Design review of a minibinder against a RusA family endonuclease

A tyrosine on one strand of the target, surrounded by both nonpolar and hydrogen-bonding side chains from the binder, is the most distinctive residue of this site. The target is a RusA family crossover junction endodeoxyribonuclease from the Bacillus cereus group, and the binder is a helical protein of 91 residues. All structures and binding outcomes here are computed predictions, not experimental measurements.

Target sequence: MVRHFVVPGRAQAKQRPRLYRGVAYTPQATKDYEAKMRNEYVEAYENEDPLQGDLTVTVRVYFNKKNHGDLDNYVKTLDGLNKVAWVDDKQIKEIHAFLVIDKTVEERMEITISPLQ

Starting binder sequence: GKEEILKILEDGEIDVFINKAVDFAENDLKAYYEALDVFLEYIKTLDKDDLEDLALEIEQYYADVARMSNDTLFLNVIAIAYNMVMEQLNQ

Predicted starting complex, target first:
């Protein structure tokens, strides 16, 4: 079964830990975006069990200006879906990721989850 | 030195820069002002989009630190950096 959902708004790349007086912490913006992604998925597929079996995930990240982060760091935000959209991250066998820069688009992230076969 | 500070800033490590600037403010005030001068020279090289991105990053960093502590000196140094970027944006 194919599942598709949209996270509206400018995507937040998964940030490296930041330092405060020698202590590393996870930035709140990273936590908030993973929660936002999880909430959008749950709203689209409420009461659906986590997907079983091997999966392919397609990610499209849309920007309407030239400045953006690195694509792999947007892909890492999928960590927010572990134990929610799928049982375990190791189910993901393929990822197809795209940055789309187009002045006419609304900034968003689109995620499609498909059985591998 | 200046080369080290510029590399930190060019690598996008604003948190590392702020930690160093605060340490300078506590231990070597001359080094603190020199670090701020390097930061000013760096942000003058940035275009508007880069300045906007940096301003947002600094604002988020301030909010994170404020959530974790009432470290007035640290928060003031972040605020000074933020204001320098905003002044550059408003030219």
């Amino acid at each position: 079964m194919v599942r598709h959902f949209v996270v509206p708004g400018r995507a937040q790349a998964k940030q490296r830990p930041r330092l405060y007086r020698g202590v590393a912490y996870t930035p709140q913006a990273t936590k908030d975006y993973e929660a936002k992604m999880r909430n959008e998925y749950v709203e689209a597929y409420e009461n659906e069990d986590p997907l079983q079996g091997d999966l392919t995930v397609t990610v499209r990240v849309y920007f309407n200006k030239k400045n953006h982060g690195d694509l792999d760091n947007y892909v890492k935000t999928l960590d927010g879906l572990n134990k929610v959209a799928w049982v375990d991250d190791k189910q993901i066998k393929e990822i197809h990721a795209f940055l789309v820069i187009d002045k006419t688009v609304e900034e968003r992230m689109e995620i499609t989850i498909s059985p591998l076969q | 030195g200046k080369e080290e500070i510029l590399k930190i800033l060019e690598d996008g490590e604003i948190d590392v820069f702020i930690n160093k600037a605060v340490d300078f403010a506590e231990n070597d005030l001359k080094a603190y002002y020199e670090a701020l001068d390097v930061f000013l020279e760096y942000i003058k090289t940035l275009d508007k989009d880069d300045l906007e991105d940096l301003a947002l990053e600094i604002e988020q960093y301030y909010a994170d630190v404020a959530r974790m502590s009432n470290d007035t000196l640290f928060l003031n140094v972040i605020a000074i950096a933020y204001n320098m970027v905003m002044e550059q944006l408003n030219q």

That tyrosine is target Tyr20, and around it sit binder Val65, Met68, Ser69, Asp71 and Phe74. From the binder's second helix, Asp15 and Glu26 form salt bridges with target Arg16 and Arg21, respectively, while Asn19 hydrogen-bonds to the target backbone. The fourth helix runs from target Lys65 and Asn67 past Arg18 to Tyr25 and Gln28. Each step modifies the working design, the best one so far, which is initially the starting sequence.

1. Aspartate 50 to serine shortens a fourth-helix side chain that hydrogen-bonds to target Asn67. When it is introduced into the working design, predicted binding is essentially unchanged. Ser50 only grazes Asn67, which suggests that the hydrogen bond contributes little. Asp50 stays.

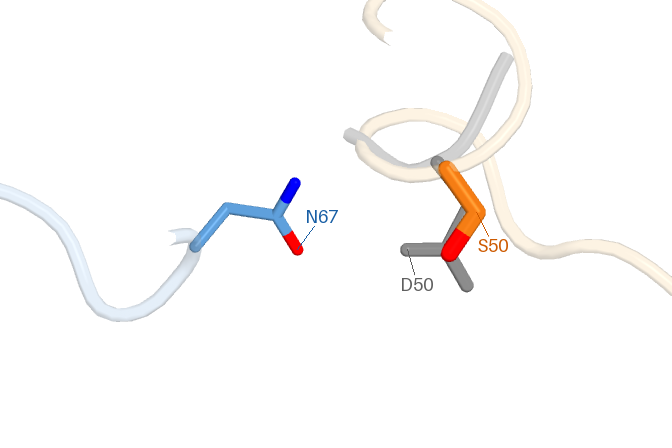
Aspartate 50 to serine beside target Asn67, with the old side chain in gray, the new one in orange and the target residue in blue. Throughout, dashed lines are the polar contacts of just the one model drawn; the text counts only contacts that most of the models share.

2. Aspartate 64 to lysine reverses a charge on the fourth helix, where the aspartate lies against target Tyr25 and hydrogen-bonds to it and to the Gln28 backbone. Predicted affinity falls sharply, and the substitution is dropped. No reliable bound arrangement emerges, but lysine cannot accept hydrogen bonds as a carboxylate does, and its charge may be unwelcome near target Arg18.

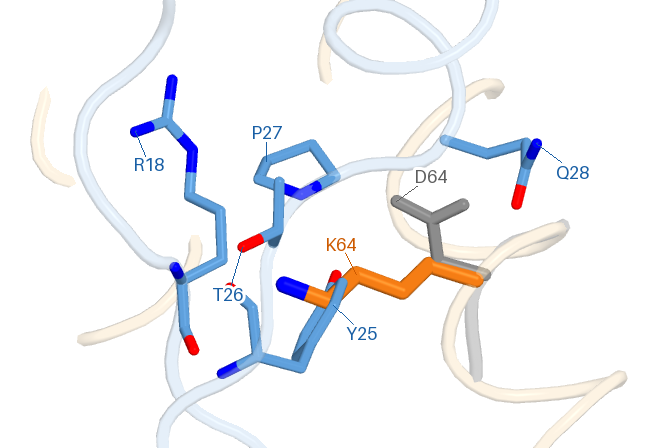
Aspartate 64 to lysine, overlaid on the earlier pose, with target Arg18, Tyr25 and Gln28.

3. Aspartate 50 to serine is paired with methionine 68 to phenylalanine. Asp50 bonds to target Asn67, while Met68, at the other end of the fourth helix, rests against target Tyr20 and Tyr25. The variant is expected to bind more weakly than the working design and is set aside. Ser50 again skims Asn67, and Phe68 still meets both tyrosines. Since the serine alone is neutral, the phenylalanine is the likely cause, perhaps because a rigid ring fits less comfortably than flexible methionine.

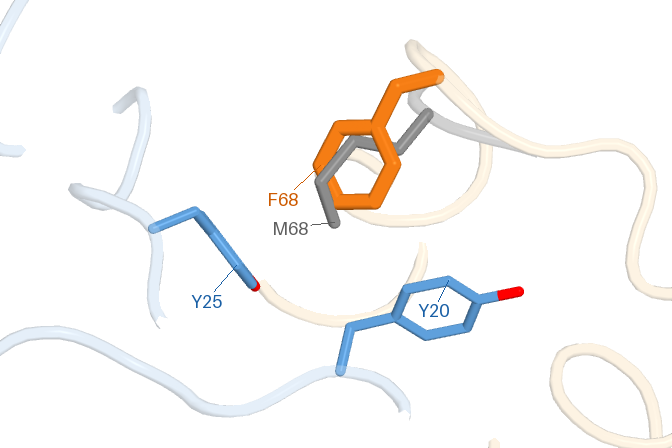
Methionine 68 to phenylalanine, with target Tyr20 and Tyr25.

4. Aspartate 64 to tyrosine puts an aromatic ring in place of the carboxylate that bonds to target Tyr25 and the Gln28 backbone. With this substitution, modelled binding is greatly weakened, so Asp64 stays. The variant cannot be placed with confidence. Tyrosine is uncharged, so added bulk or lost hydrogen bonds could explain both this result and that of lysine.

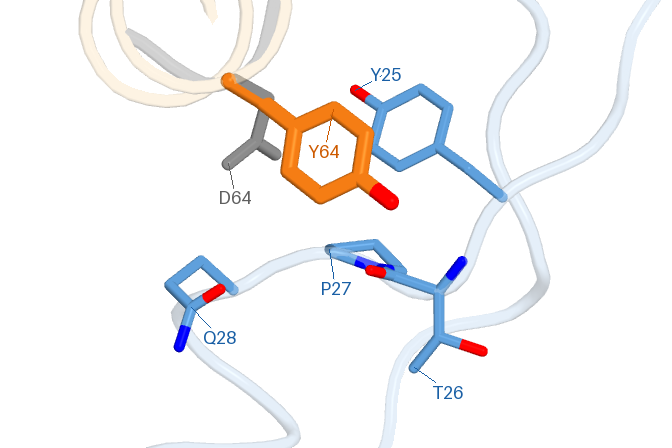
Aspartate 64 to tyrosine, overlaid on the earlier pose, with target Tyr25, Thr26, Pro27 and Gln28.

5. Glutamate 13 to lysine and aspartate 47 to isoleucine alter two binder loop residues. Glu13 brushes target Arg16, and Asp47 has no persistent partner on the target. Computed affinity drops steeply, and neither substitution is kept. The bound structure is uncertain. Repulsion between Lys13 and Arg16 is plausible, as is a disturbed loop around Ile47, and this step cannot separate them.

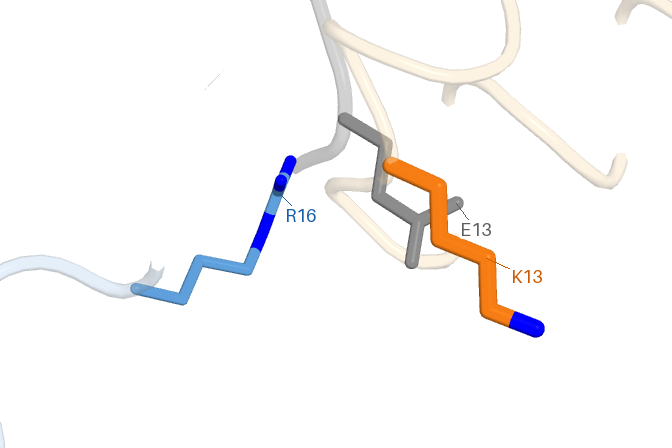
Glutamate 13 to lysine, overlaid on the earlier pose, with target Arg16.

6. Aspartate 64 to glutamate keeps the charge facing target Tyr25 and Gln28 but adds a methylene group. The variant is predicted to bind less well than the working design and is not adopted. Glu64 preserves the hydrogen bonds, reaches target Pro27 and forms a salt bridge with Arg18. Meanwhile, binder Glu57 loses its own bridge to Arg18, and Asp50 and Asp53 lose their hydrogen bonds to target Asn67. The extra length may shift the helix enough to cost contacts farther along it.

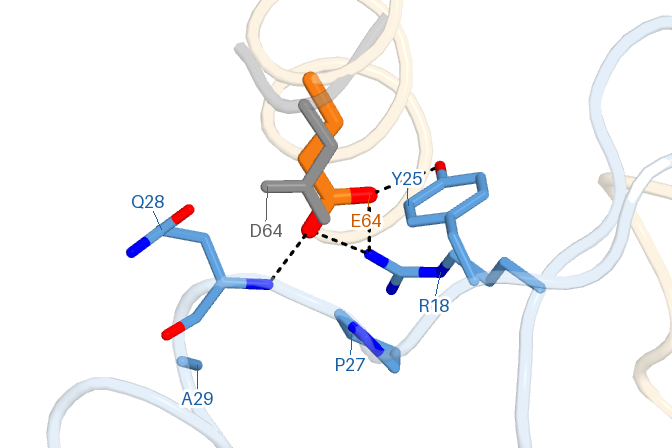
Aspartate 64 to glutamate, with target Arg18, Tyr25, Pro27 and Gln28.

7. Isoleucine 43 to leucine changes a third-helix residue that makes no lasting contact with the target. When it enters the working design, predicted binding stays about the same. Leu43 is likewise off the interface and presumably serves the fold equally well. Ile43 is retained.

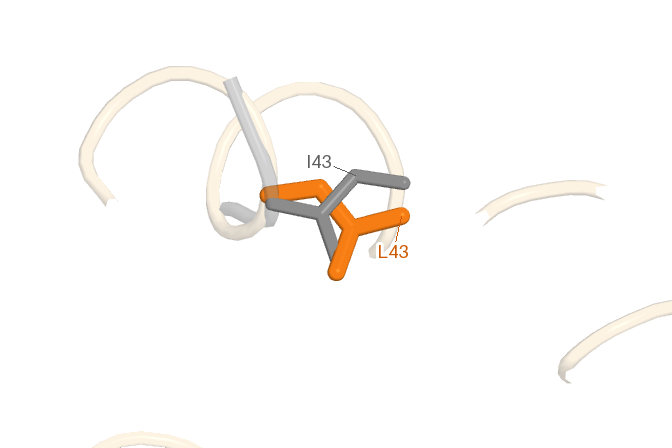
Isoleucine 43 to leucine, with no target residue near enough to draw.

8. Aspartate 50 to leucine and aspartate 53 to valine remove two charges from the fourth helix. Both aspartates hydrogen-bond to target Asn67, and Asp53 also forms a salt bridge with target Lys65. Predicted affinity improves, and this variant becomes the working design. Val53 lies against Asn67, while Leu50 has no stable target contact. Binder Asp49 now meets target Lys66 and Asn67, and binder Glu52 pairs with Lys65, although the bridge from binder Glu57 to target Arg18 is lost. A less polar surface may settle more easily against this target loop, but neither substitution can be credited alone here.

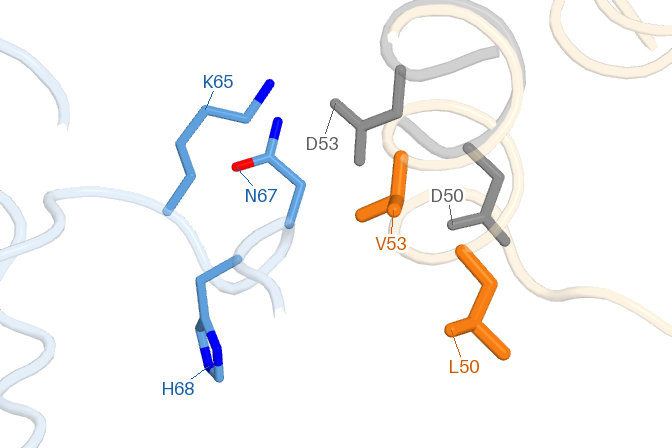
Aspartate 53 to valine and aspartate 50 to leucine, with target Lys65, Asn67 and His68.

9. Valine 53 to leucine lengthens the nonpolar side chain resting on target Asn67. The variant is expected to bind more strongly than the working design and takes its place. Leu53 now lies against target His68. Its reach to that ring probably helps, as may leucine's greater preference for a helix.

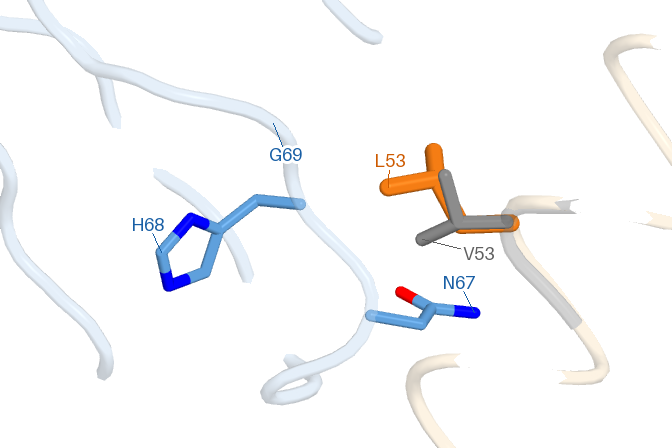
Valine 53 to leucine, with target Asn67, His68 and Gly69.

10. Aspartate 49 to glutamine neutralizes a residue early in the fourth helix that touches target Lys66 and Asn67. Once it is introduced, predicted binding is weakened, so Asp49 stays. Gln49 keeps the same neighbors and binder Leu53 gains contact with Asn67, but the salt bridge between binder Glu52 and target Lys65 disappears. A negative charge at position 49 may help hold this lysine-bearing loop in place.

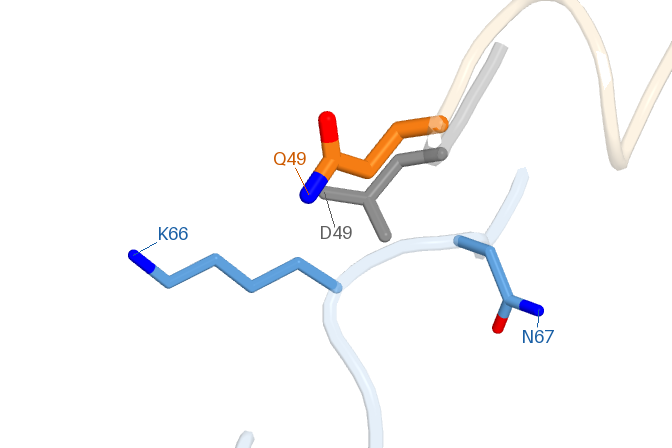
Aspartate 49 to glutamine, with target Lys66 and Asn67.

11. Phenylalanine 74 to tryptophan enlarges a fifth-helix ring that sits against target Tyr20 and Arg21. Modelled affinity is much worse, and the substitution is discarded. Trp74 touches the same residues and also target Val23, but the binder adopts a different pose. The larger ring probably does not fit the original arrangement, and reaching another residue does not compensate.

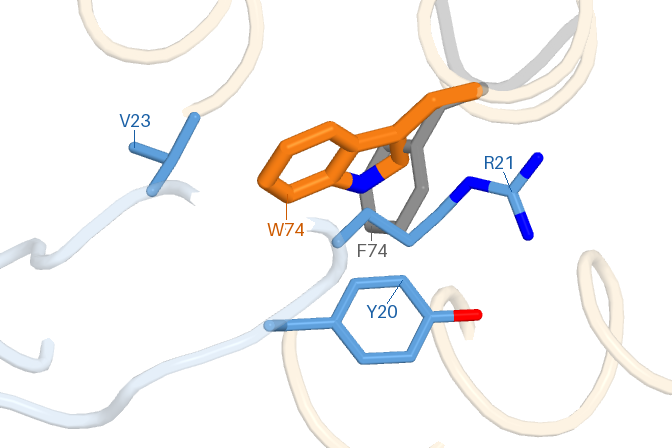
Phenylalanine 74 to tryptophan, with the old binder overlaid on the new pose beside target Tyr20, Arg21 and Val23.

12. Leucine 53 to aspartate restores the starting residue at the position touching target His68, with Leu50 still present. The variant is predicted to bind far more weakly than the working design, so Leu53 stays. Asp53 regains its hydrogen bond to target Asn67 but leaves His68. Binder Asp49 also parts from target Lys66 and Asn67, and binder Glu52 from Lys65. This suggests that a nonpolar residue at position 53 supports the neighboring contacts, perhaps because it sheds water more readily than a carboxylate.

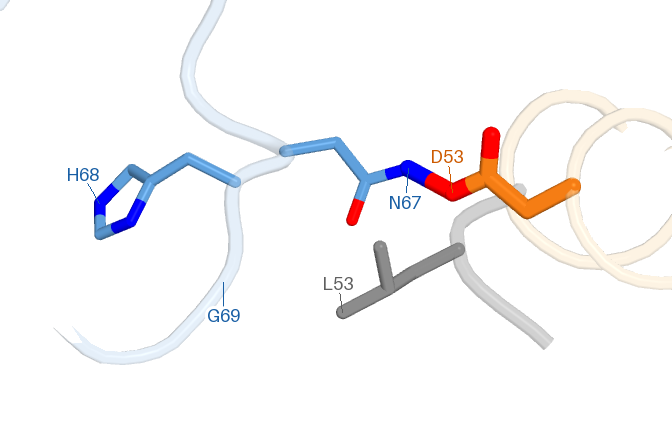
Leucine 53 to aspartate, with target Asn67, His68 and Gly69.

13. Glutamine 60 to asparagine comes with aspartate 71 to glutamate. Gln60, on the fourth helix, hydrogen-bonds to target Gln12 and Gln15 and touches Ala29. Asp71, in a binder loop, lies against target Tyr20, hydrogen-bonds to it and forms a salt bridge with Arg21. When both substitutions are made, computed binding is severely weakened, and neither is carried forward. There is no dependable pose to inspect. Each keeps its functional group but changes its reach, so either or both may misalign polar contacts.

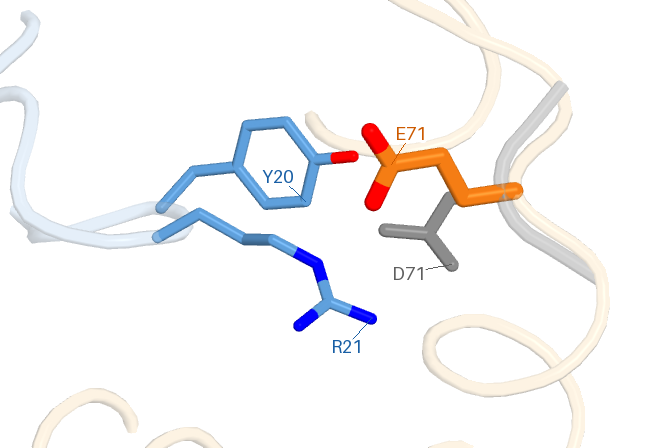
Aspartate 71 to glutamate, overlaid on the earlier pose, with target Tyr20 and Arg21.

14. Glutamate 52 to aspartate shortens the fourth-helix acid that pairs with target Lys65 and hydrogen-bonds to Asn67. Predicted affinity is maintained, and the working design keeps Glu52. Asp52 gives up the salt bridge but retains the hydrogen bond, and both it and binder Leu53 now press against Asn67, which may offset the loss.

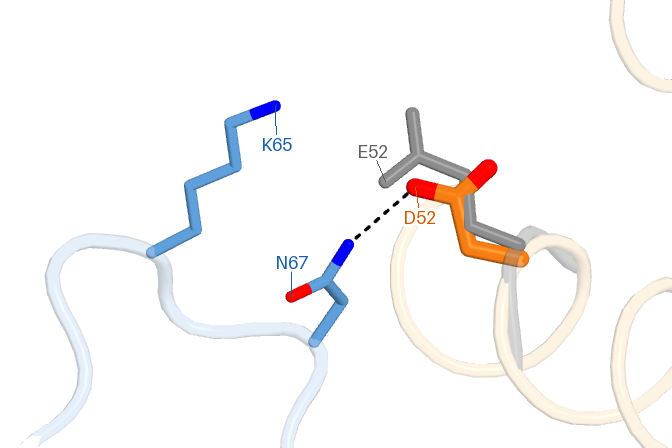
Glutamate 52 to aspartate, with target Lys65 and Asn67.

15. Lysine 7 to glutamine removes a charge from the first helix, at a position with no regular target contact. The variant is expected to bind on par with the working design, which keeps Lys7. Gln7 finds no target partner either, consistent with a position outside the interface.

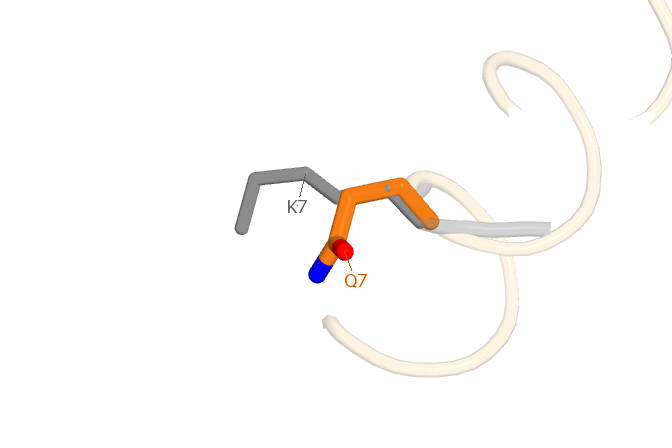
Lysine 7 to glutamine, with no target residue near enough to draw.

16. Glutamate 13 to asparagine changes the binder loop residue that now rests against target Arg16. With it in place, predicted binding is essentially unchanged, and Glu13 stays. Asn13 keeps the contact and adds a hydrogen bond to Arg16, so a negative charge seems unnecessary here.

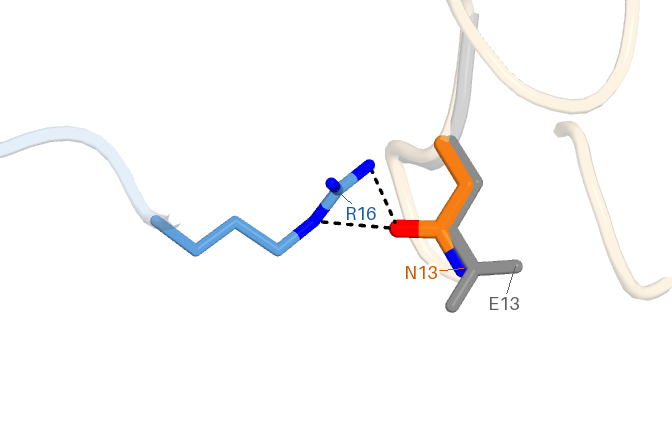
Glutamate 13 to asparagine, with target Arg16.

17. Serine 69 to tryptophan and phenylalanine 74 to glutamine both alter the surroundings of target Tyr20. Ser69 touches and hydrogen-bonds to it from a binder loop, while Phe74 lies against it and target Arg21. Computed affinity worsens greatly, and the pair is dropped. No trustworthy complex is obtained. Tryptophan may crowd the tyrosine and glutamine may deprive it of an aromatic neighbor, but their shares in the loss are unknown.

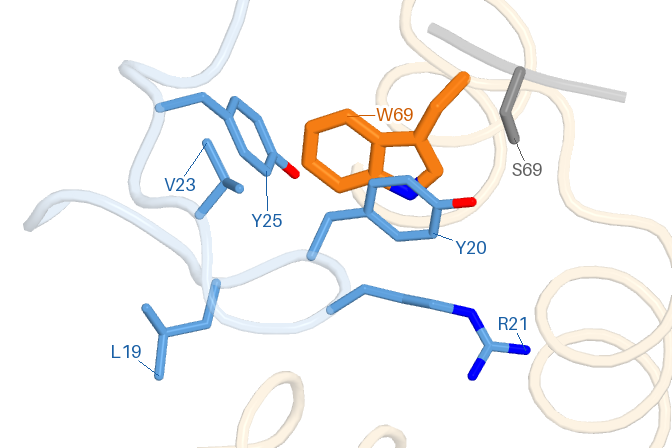
Serine 69 to tryptophan, overlaid on the earlier pose, with target Tyr20, Arg21, Val23 and Tyr25.

18. Glutamine 60 to histidine replaces the amide that bonds to target Gln12 and Gln15 and touches Ala29. The variant is predicted to bind more weakly than the working design, so Gln60 stays. His60 keeps only the Ala29 contact. Its ring probably cannot place a donor and an acceptor where the flexible glutamine does.

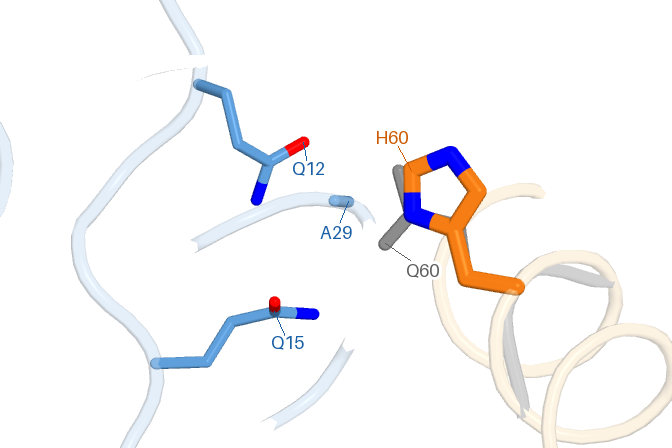
Glutamine 60 to histidine, with target Gln12, Gln15 and Ala29.

19. Isoleucine 14 to leucine moves a branch in a second-helix side chain that only grazes target Arg16. When it is introduced, modelled binding remains about the same, and Ile14 is retained. Leu14 makes equally marginal contact, so the target probably senses little difference.

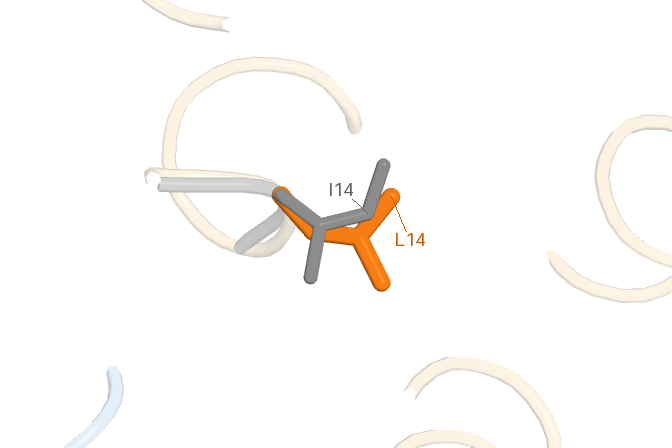
Isoleucine 14 to leucine, with no target residue near enough to draw.

The best design overall is the one from step 9. It differs from the start by aspartate 50 to leucine and aspartate 53 to leucine, is predicted to bind better, and has a confidently modelled interface.

Final binder sequence: GKEEILKILEDGEIDVFINKAVDFAENDLKAYYEALDVFLEYIKTLDKDLLELLALEIEQYYADVARMSNDTLFLNVIAIAYNMVMEQLNQ

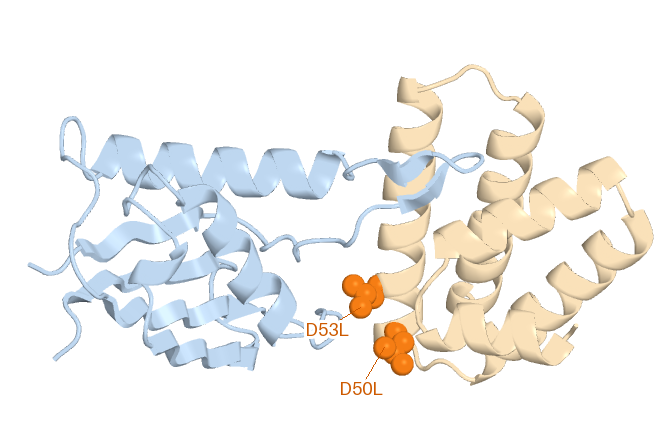
The whole final complex, with the target in pale blue, the binder in pale orange and the side chains that differ from the start as orange spheres.

The predictions favor a close fit around target Tyr20, Arg21 and Tyr25. On the binder, that means a short carboxylate at position 64, flexible methionine at 68 and phenylalanine rather than tryptophan at 74. Binder Ser69 and Asp71 supply hydrogen bonds to Tyr20, though neither is tested alone. Glutamine at binder position 60 suits target Gln12 and Gln15. Binder Asp15, Asn19, Glu26, Tyr61, Val65 and Arg67 also line the modelled interface, but their tolerance for change is untested.

Against the target loop from Lys65 to His68, the predictions favor a nonpolar side chain at binder position 53, with leucine ahead of valine and far ahead of aspartate. Beside it they prefer aspartate to glutamine at 49 and accept either acid at 52, while the separate value of Leu50 is unresolved. Binder positions 7, 13, 14 and 43 tolerate the mild substitutions tried, without gain. The predictions argue against a longer side chain at 64, bulkier rings around target Tyr20 and a return to aspartate at 53.